# Side-chain swaps in a minibinder against a PqqD family protein

The site on this PqqD family protein from Pseudomonadota posed a mixed chemical problem: an exposed strand edge offered backbone hydrogen bonds, while the surface on either side combined hydrophobic patches with charged groups. A 70-residue minibinder had to cover the former without stranding the latter. All structures and binding effects here were inferred by computation rather than observed.

Target sequence: MPEEKLQRSKDLLGAAVGEEFLMMSIEKGSYFSLNSVGARIWELLENPLTVGELVIRLAEEYDVSPDTCRNEVETFLTALRERGMLN

Starting binder: MARRRRRANPDSLPPVVFEWHIDLRNLSDEEIQEAVERQVEEARREYGGSVFLHPEEAVEIIREARRALA

In silico complex, binder last:
């Protein structure tokens, strides 16, 4: 399967709460909070990005190895997909 | 230009998503308050300082979402 750009679900509404982010799925009646790093990832995905592009951006912003960054990002993205937060 | 997150959380846990279990349609305002407080306490116990939930603001946002659904 070709690597596609990650897209945020359009069914979510959200607002910043301190350094975190609170979101709601109106369709499912579910609510989600992202910690500060998760909120930054969500902000970056305002424009669709591939996983590779996302990892490059985060490794430039945080003191983290690219390998560690990729592992943590992929785990987080899997959690978002399982909750219907990505298309 | 960004000076924000370069050294934010160098020792923090990875990015985290936390799912709230709130039934907007069937809970009273008091029940929503209680459910939020309980779930914040559980999240703080499980994630510690990696998740910084704001129960008062979360309750307000949830109540506003319920009004929008009505």
């Amino acid at each position: 399967m070709p690597e596609e750009k990650l897209q945020r679900s359009k069914d979510l509404l959200g607002a910043a709460v301190g350094e975190e982010f609170l979101m709601m799925s109106i369709e499912k009646g579910s609510y989600f909070s992202l910690n500060s790093v998760g909120a930054r990832i969500w902000e970056l995905l305002e424009n669709p990005l591939t996983v590779g592009e996302l990892v490059i951006r985060l490794a430039e912003e945080y003191d983290v190895s690219p390998d560690t960054c990729r592992n943590e990002v992929e785990t987080f993205l899997t959690a978002l997909r399982e909750r219907g937060m990505l298309n | 230009m960004a000076r924000r997150r370069r050294r934010a959380n160098p020792d923090s846990l990875p990015p985290v998503v936390f799912e709230w279990h709130i039934d907007l349609r069937n809970l009273s305002d008091e029940e929503i308050q209680e459910a939020v407080e309980r779930q914040v306490e559980e999240a703080r116990r499980e994630y510690g300082g990696s998740v910084f939930l704001h129960p008062e603001e979360a309750v307000e946002i949830i109540r506003e979402a319920r009004r929008a659904l009505a």

Each trial applied swaps to the baseline, the best binder up to that point.

## Trial 1

The R6Y + F52N + L53R variant was predicted to be neither stronger nor weaker than the baseline, and was not kept. In a shifted pose, binder Y6 packed against target Y62 and V64, where arginine had made little contact. Binder positions 52 and 53 kept their backbone hydrogen bonds to target E20, and R53 added a salt bridge to it. Binder W20 lost some packing, possibly offsetting these gains.

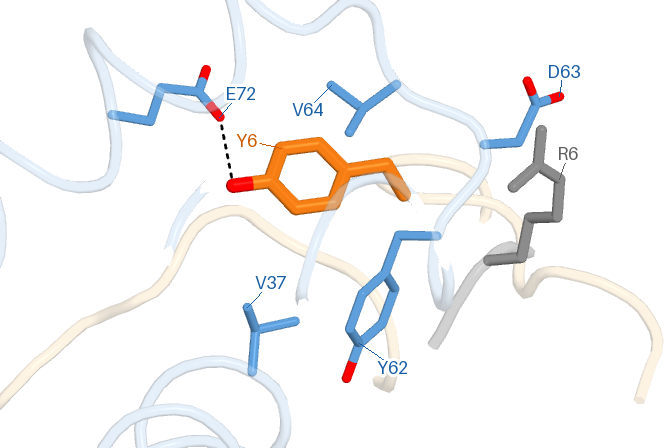
R6Y near target Y62, D63 and V64, with the old binder overlaid on the new pose; in close-ups, old side chains are gray, new ones orange and target residues blue. Here and below, any dashes link polar atoms that lie close in one sampled model; a bond that most other predictions lack is treated as absent in the text.

## Trial 2

The sequence containing R4L + R5K + P15K was predicted to bind more loosely and was dropped. It gave no reliable pose. Binder R4 had sat near the like charge of target R40 and R5 had been peripheral, but P15 had nestled against target V37, I41, E72 and F76. Putting a charge into that largely hydrophobic spot was the likeliest cost.

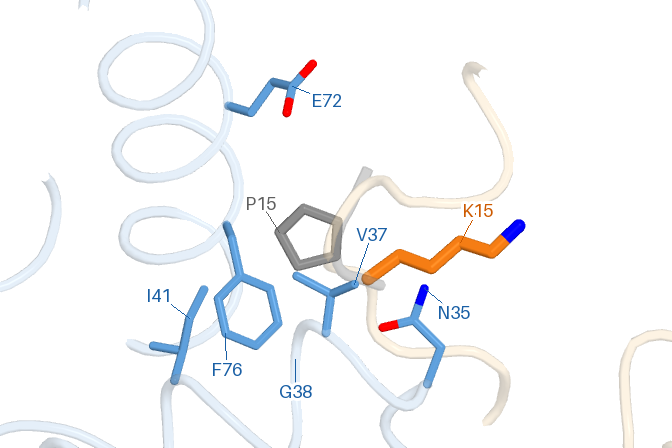
P15K among target V37, I41, E72 and F76.

## Trial 3

With P14R + H54I + E57W, the modelled complex stayed about as strong, so the baseline stood. Binder position 14 still hydrogen-bonded to target N35 through its backbone, which needs no particular side chain. Binder I54 lost the histidine's contact with target V17, while W57 packed there as glutamate had.

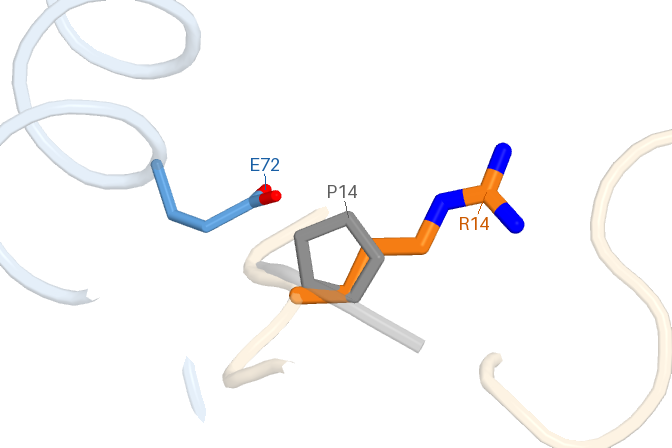
P14R beside target E72.

## Trial 4

The R6K + S50T variant was computed to be neither stronger nor weaker, and was set aside. Binder K6 gave up arginine's glancing contact with target Y62 and D63, and T50 lost serine's backbone hydrogen bond to target N35. Neither loop contact seemed to contribute much.

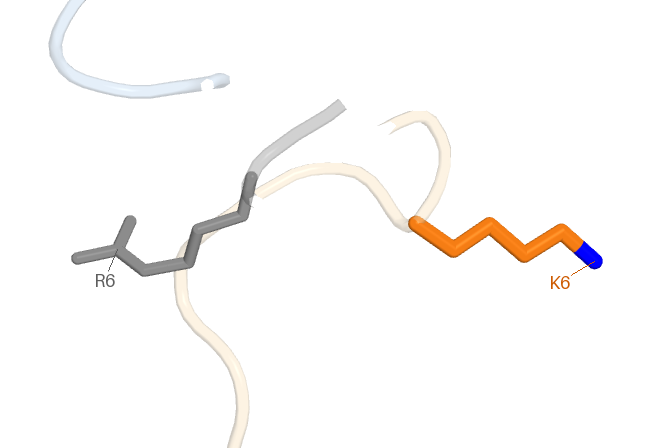
R6K, with the old binder overlaid on the new pose and no target residue close enough to draw.

## Trial 5

The sequence containing R5F + E57D bound with much the same predicted tightness and was not retained. Binder F5, like the arginine before it, only brushed the region of target E61. The shorter D57 largely withdrew from target V17, but binder I61 now packed there, perhaps compensating.

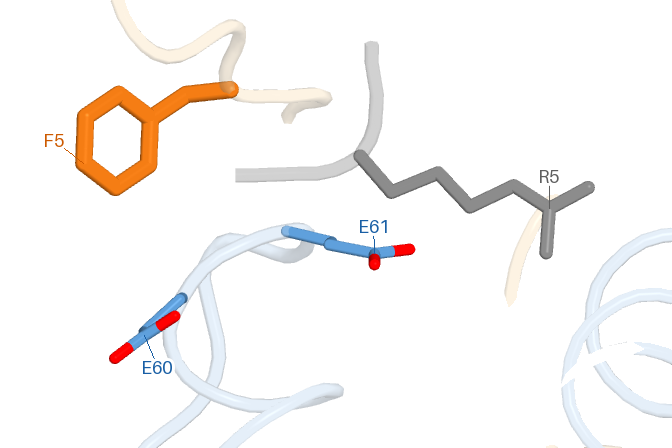
R5F near target E60 and E61, with the old binder overlaid on the new pose.

## Trial 6

Owing to P14G + W20N, the modelled complex strengthened, and this became the baseline. Binder G14 kept the backbone hydrogen bond to target N35. In the binder's strand, N20 preserved backbone pairing and packing with target Y31, but gave up tryptophan's contacts with target L22, F32 and S33.

The pose shifted, and binder E19 gained a salt bridge to target K28 and a hydrogen bond to target S30. A smaller side chain at 20, or a more flexible loop at 14, may have let the strand settle better.

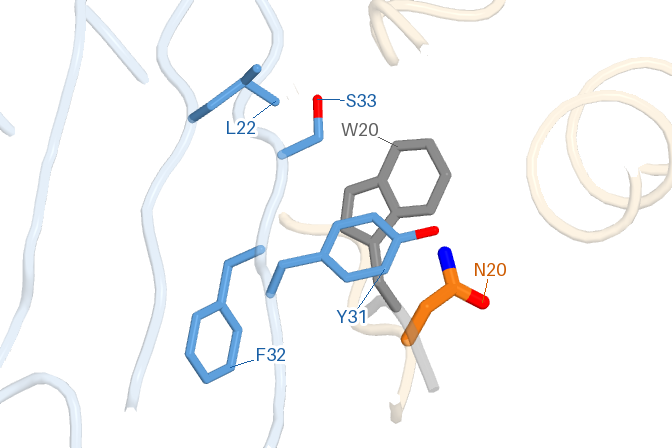
W20N beside target L22, Y31, F32 and S33.

## Trial 7

The R3K + D11G + H21P variant was predicted to be a far weaker binder and was rejected. Binder position 3 was marginal, and G11 gained a backbone hydrogen bond to target D63. However, P21 lost histidine's hydrogen bond to target S30, and neighbouring binder I22 stopped pairing with target G29. Proline lacks an amide hydrogen and restricts the backbone, so it plausibly distorted this end of the strand.

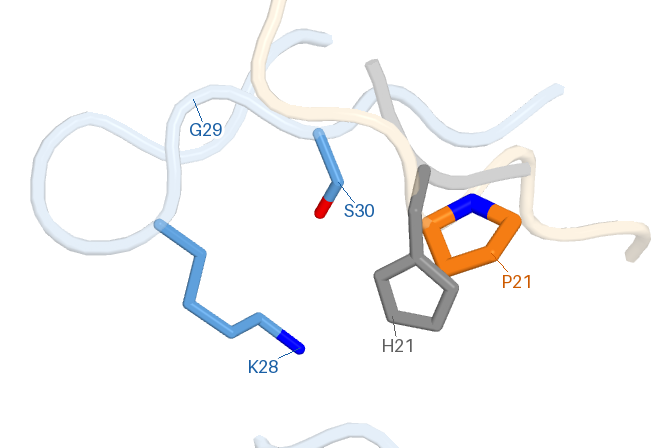
H21P beside target K28, G29 and S30.

## Trial 8

The sequence containing I61V + A65I was expected to bind more loosely, and the baseline stayed. In the binder's second helix, position 61 moved from target L13, G14, M23 and M24 to target V17 and L22. The enlarged position 65 took over much of the vacated patch but left target I26. Redistributing bulk apparently displaced the helix, and binder E19 and H21 lost their hydrogen bonds to target S30.

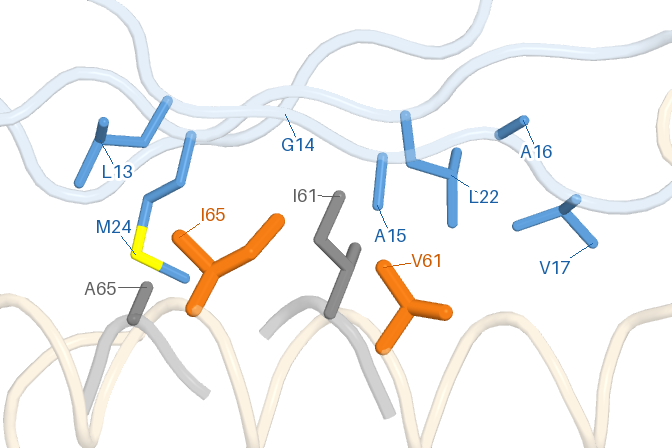
I61V + A65I near target L13, G14, V17, L22 and M24, with the old binder overlaid on the new pose.

## Trial 9

With V17A + V36A, the modelled complex weakened sharply, and both swaps were discarded. No dependable pose emerged. Binder V17 had filled a pocket lined by target F32, L34, F76, L80, R83 and M85, while binder V36 had rested on target Y31. Alanine probably left these surfaces underpacked, though the two losses could not be separated.

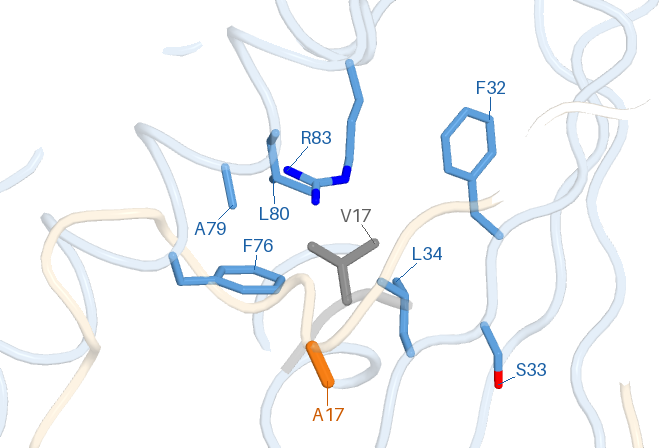
V17A among target F32, L34, F76, L80 and R83, with the variant overlaid on the earlier pose.

## Trial 10

The E57Q + A58G variant was computed to be much the weaker binder and was dropped. Binder Q57 still packed on target V17, but G58 lacked the methyl group that had rested on target Y31. Binder Q39 also lost its hydrogen bond to that tyrosine. Since position 57 had tolerated other swaps, glycine, which also destabilizes helices, was the likelier cause.

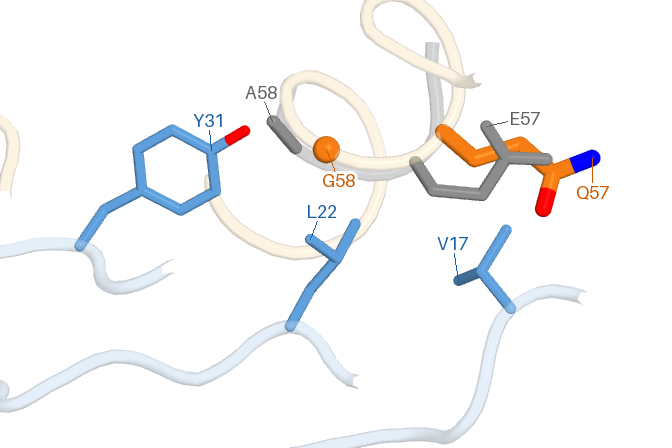
E57Q + A58G near target V17, L22 and Y31.

## Trial 11

The sequence containing R6M + I22K was predicted to bind far more loosely and was rejected. Its placement was too uncertain to assign contacts. Binder R6 had only grazed target D63, whereas binder I22 had paired with the backbone of target G29 and packed on target Y31. Lysine was probably a poor substitute for a branched hydrocarbon against that ring.

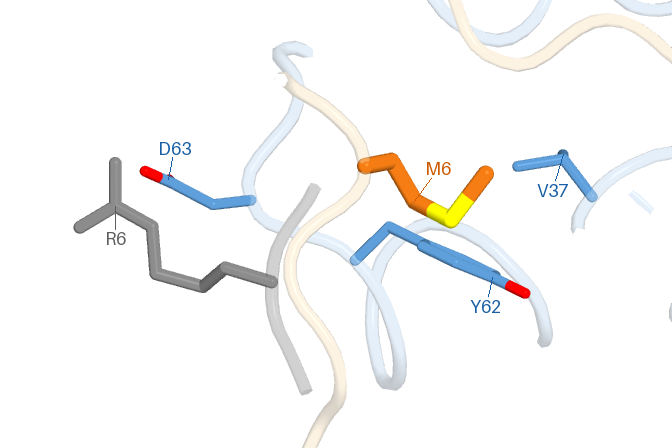
R6M near target V37, Y62 and D63, with the variant overlaid on the earlier pose.

## Trial 12

Owing to R3K + F18Y + A68L, the predicted complex strengthened, and all were carried forward. Binder K3 remained peripheral, and Y18 kept the backbone pairing with target S33. Binder L68 packed on target L13 and I26, where alanine had scarcely reached I26. This added hydrophobic cover was a plausible source of the gain, although binder R5 also acquired a backbone hydrogen bond to target E61.

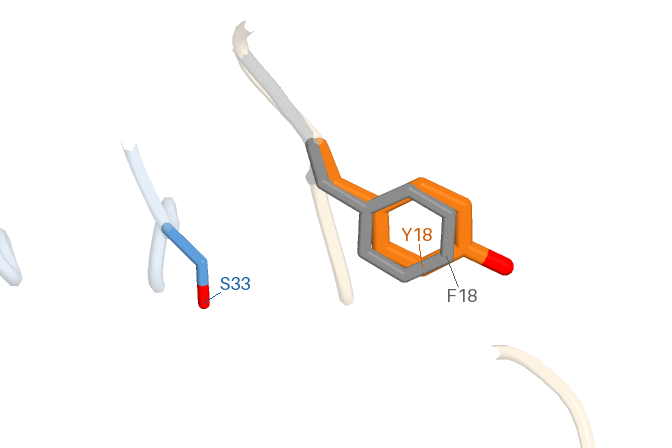
F18Y beside target S33.

## Trial 13

The K3T + V51I + F52Q variant was predicted to be far weaker and was not kept. Binder T3 lost a faint contact with target E60, and I51 gained packing on target S33 and N35. Binder Q52 made a backbone hydrogen bond to target E20 but abandoned phenylalanine's packing on target E20, S33, L34 and N35. Binder A58 and I61 lost contacts too. Polar N52 had been tolerated in the starting design, so any need for packing here may have depended on the newer pose.

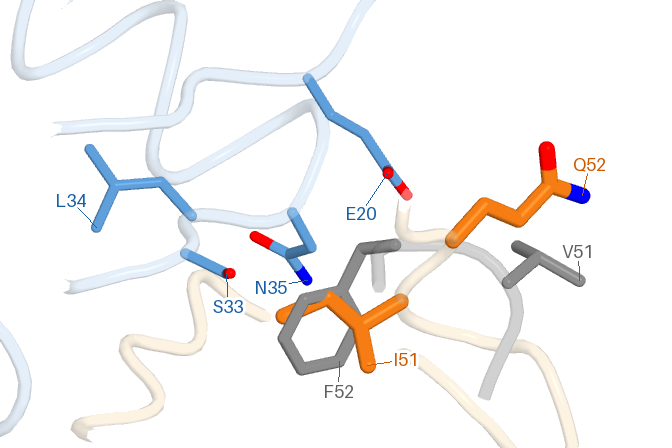
V51I + F52Q near target E20, S33, L34 and N35.

## Trial 14

The sequence containing F52P + E64R + R66K bound more tightly by prediction and became the baseline. Binder P52 kept the packing on target S33, L34 and N35 and added a backbone hydrogen bond to S33. Its ring may have stiffened the loop while preserving nonpolar contact. Binder R64 only skimmed target L13, on which glutamate had packed, and position 66 made no lasting contact before or after.

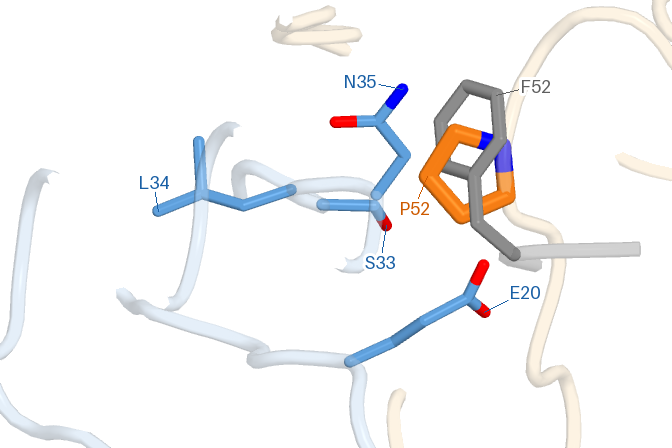
F52P beside target E20, S33, L34 and N35.

## Trial 15

With R6H + I22Q + Q39M, the modelled complex weakened greatly, and the baseline stood. No trustworthy pose was found. Binder R6 had been marginal, but binder I22 had packed on target M24 and Y31, and binder Q39 had hydrogen-bonded to Y31. Making the first polar and the second nonpolar probably spoiled both kinds of contact with that tyrosine.

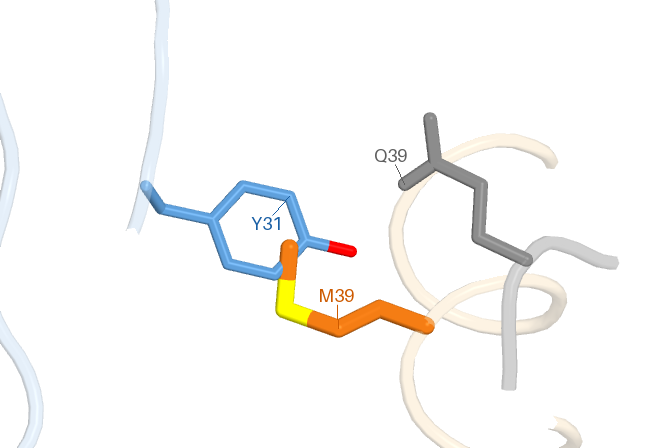
Q39M beside target Y31, with the variant overlaid on the earlier pose.

## Trial 16

The E57D + I62V variant was computed to be a far weaker binder and was discarded. Binder D57 still packed on target V17, and binder V62 on target Y31, so the contacts did not explain the drop. E57D had been tolerated on an earlier baseline, which pointed tentatively to the smaller side chain at 62.

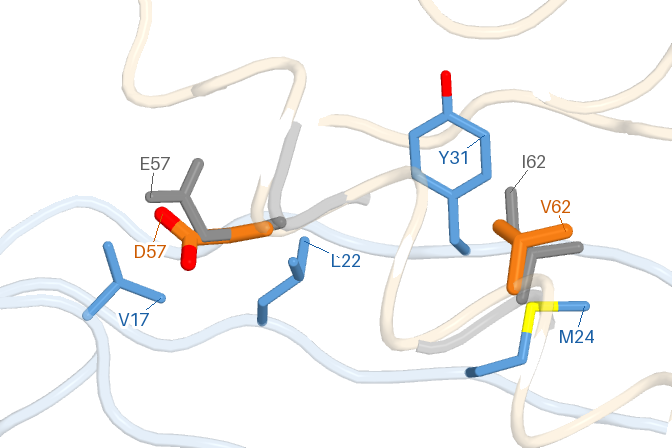
E57D + I62V near target V17, L22, M24 and Y31.

## Trial 17

The sequence containing V17M + I61L was predicted to bind more tightly and became the baseline. Binder M17 stayed in the pocket around target F32 and L34, exchanging contact with target F76 for A79. Binder L61 held target L13, M23 and M24, exchanging target G14 for L22. Both remained hydrophobic but shed branching near the backbone, which may have improved the fit. Binder D11 also gained hydrogen bonds to target S65 and T68.

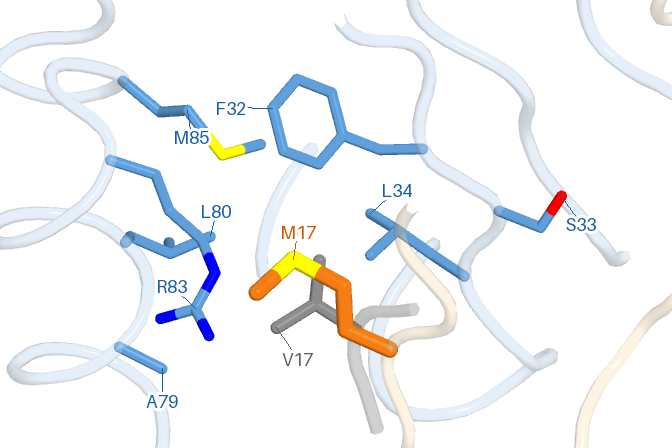
V17M among target F32, L34, A79, L80, R83 and M85.

## Trial 18

Owing to R6Q + M17Y + I22Q, the modelled complex weakened substantially, and the variant was dropped. Binder position 6 remained peripheral. Binder Y17 touched target F32, F76 and A79 but lost L34, L80, R83 and M85, suggesting that the rigid ring fitted the pocket poorly. Binder Q22 lost both the backbone pairing with target G29 and the packing on target Y31. Either change could have been costly.

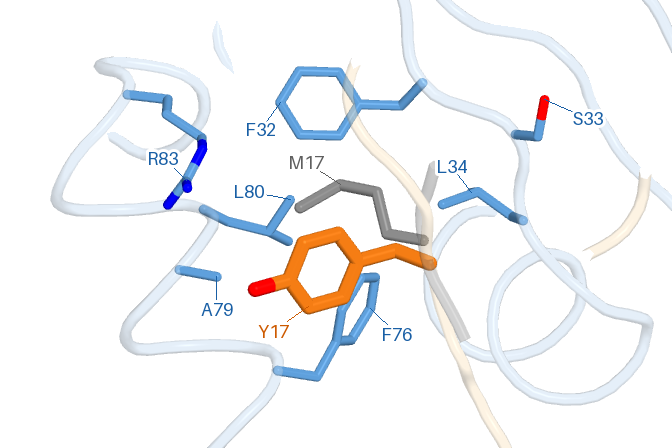
M17Y among target F32, L34, F76, A79, L80 and R83.

## The resulting design

The best design came from trial 17 and carried R3K + P14G + V17M + F18Y + W20N + F52P + I61L + E64R + R66K + A68L. It was predicted to bind far better than the start, with a confidently modelled interface.

Final binder: MAKRRRRANPDSLGPVMYENHIDLRNLSDEEIQEAVERQVEEARREYGGSVPLHPEEAVELIRRAKRLLA

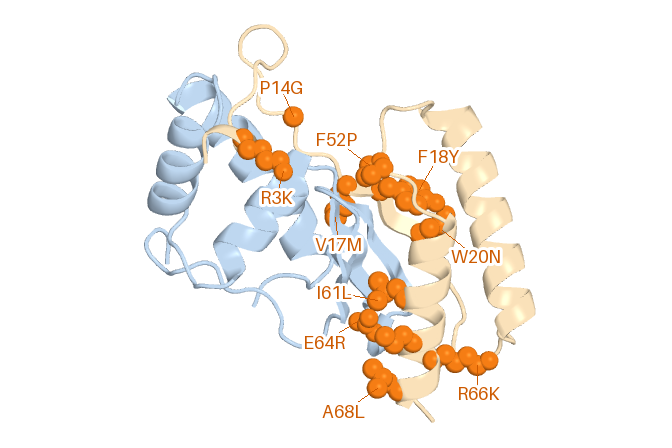
The final complex, with the target pale blue, the binder pale orange and side chains that differ from the start as orange spheres.

## What the target wanted

Because swaps came in groups, individual preferences remained inferences. The predictions favored a binder whose positions 16, 18, 20 and 22 paired through the backbone with target N35, S33, Y31 and G29. Along that stretch they favored proline at 15, a medium aliphatic side chain such as methionine at 17, and isoleucine at 22. Position 20 did not need a large aromatic. Binder E19 kept a salt bridge to target R83, and proline suited loop position 52.

Target Y31 was a hub, with binder I22, A58 and I62 packing against it and Q39 supplying a hydrogen bond. Leucines at binder 61 and 68 suited the hydrophobic surface around target L13, M24 and I26.

The predictions disfavored variants with lysine at binder 15, alanine or tyrosine at 17, proline at 21, polar side chains at 22, methionine at 39, or smaller residues at 58, 61 and 62. Added contacts at the binder's N-terminal tail brought no clear predicted benefit.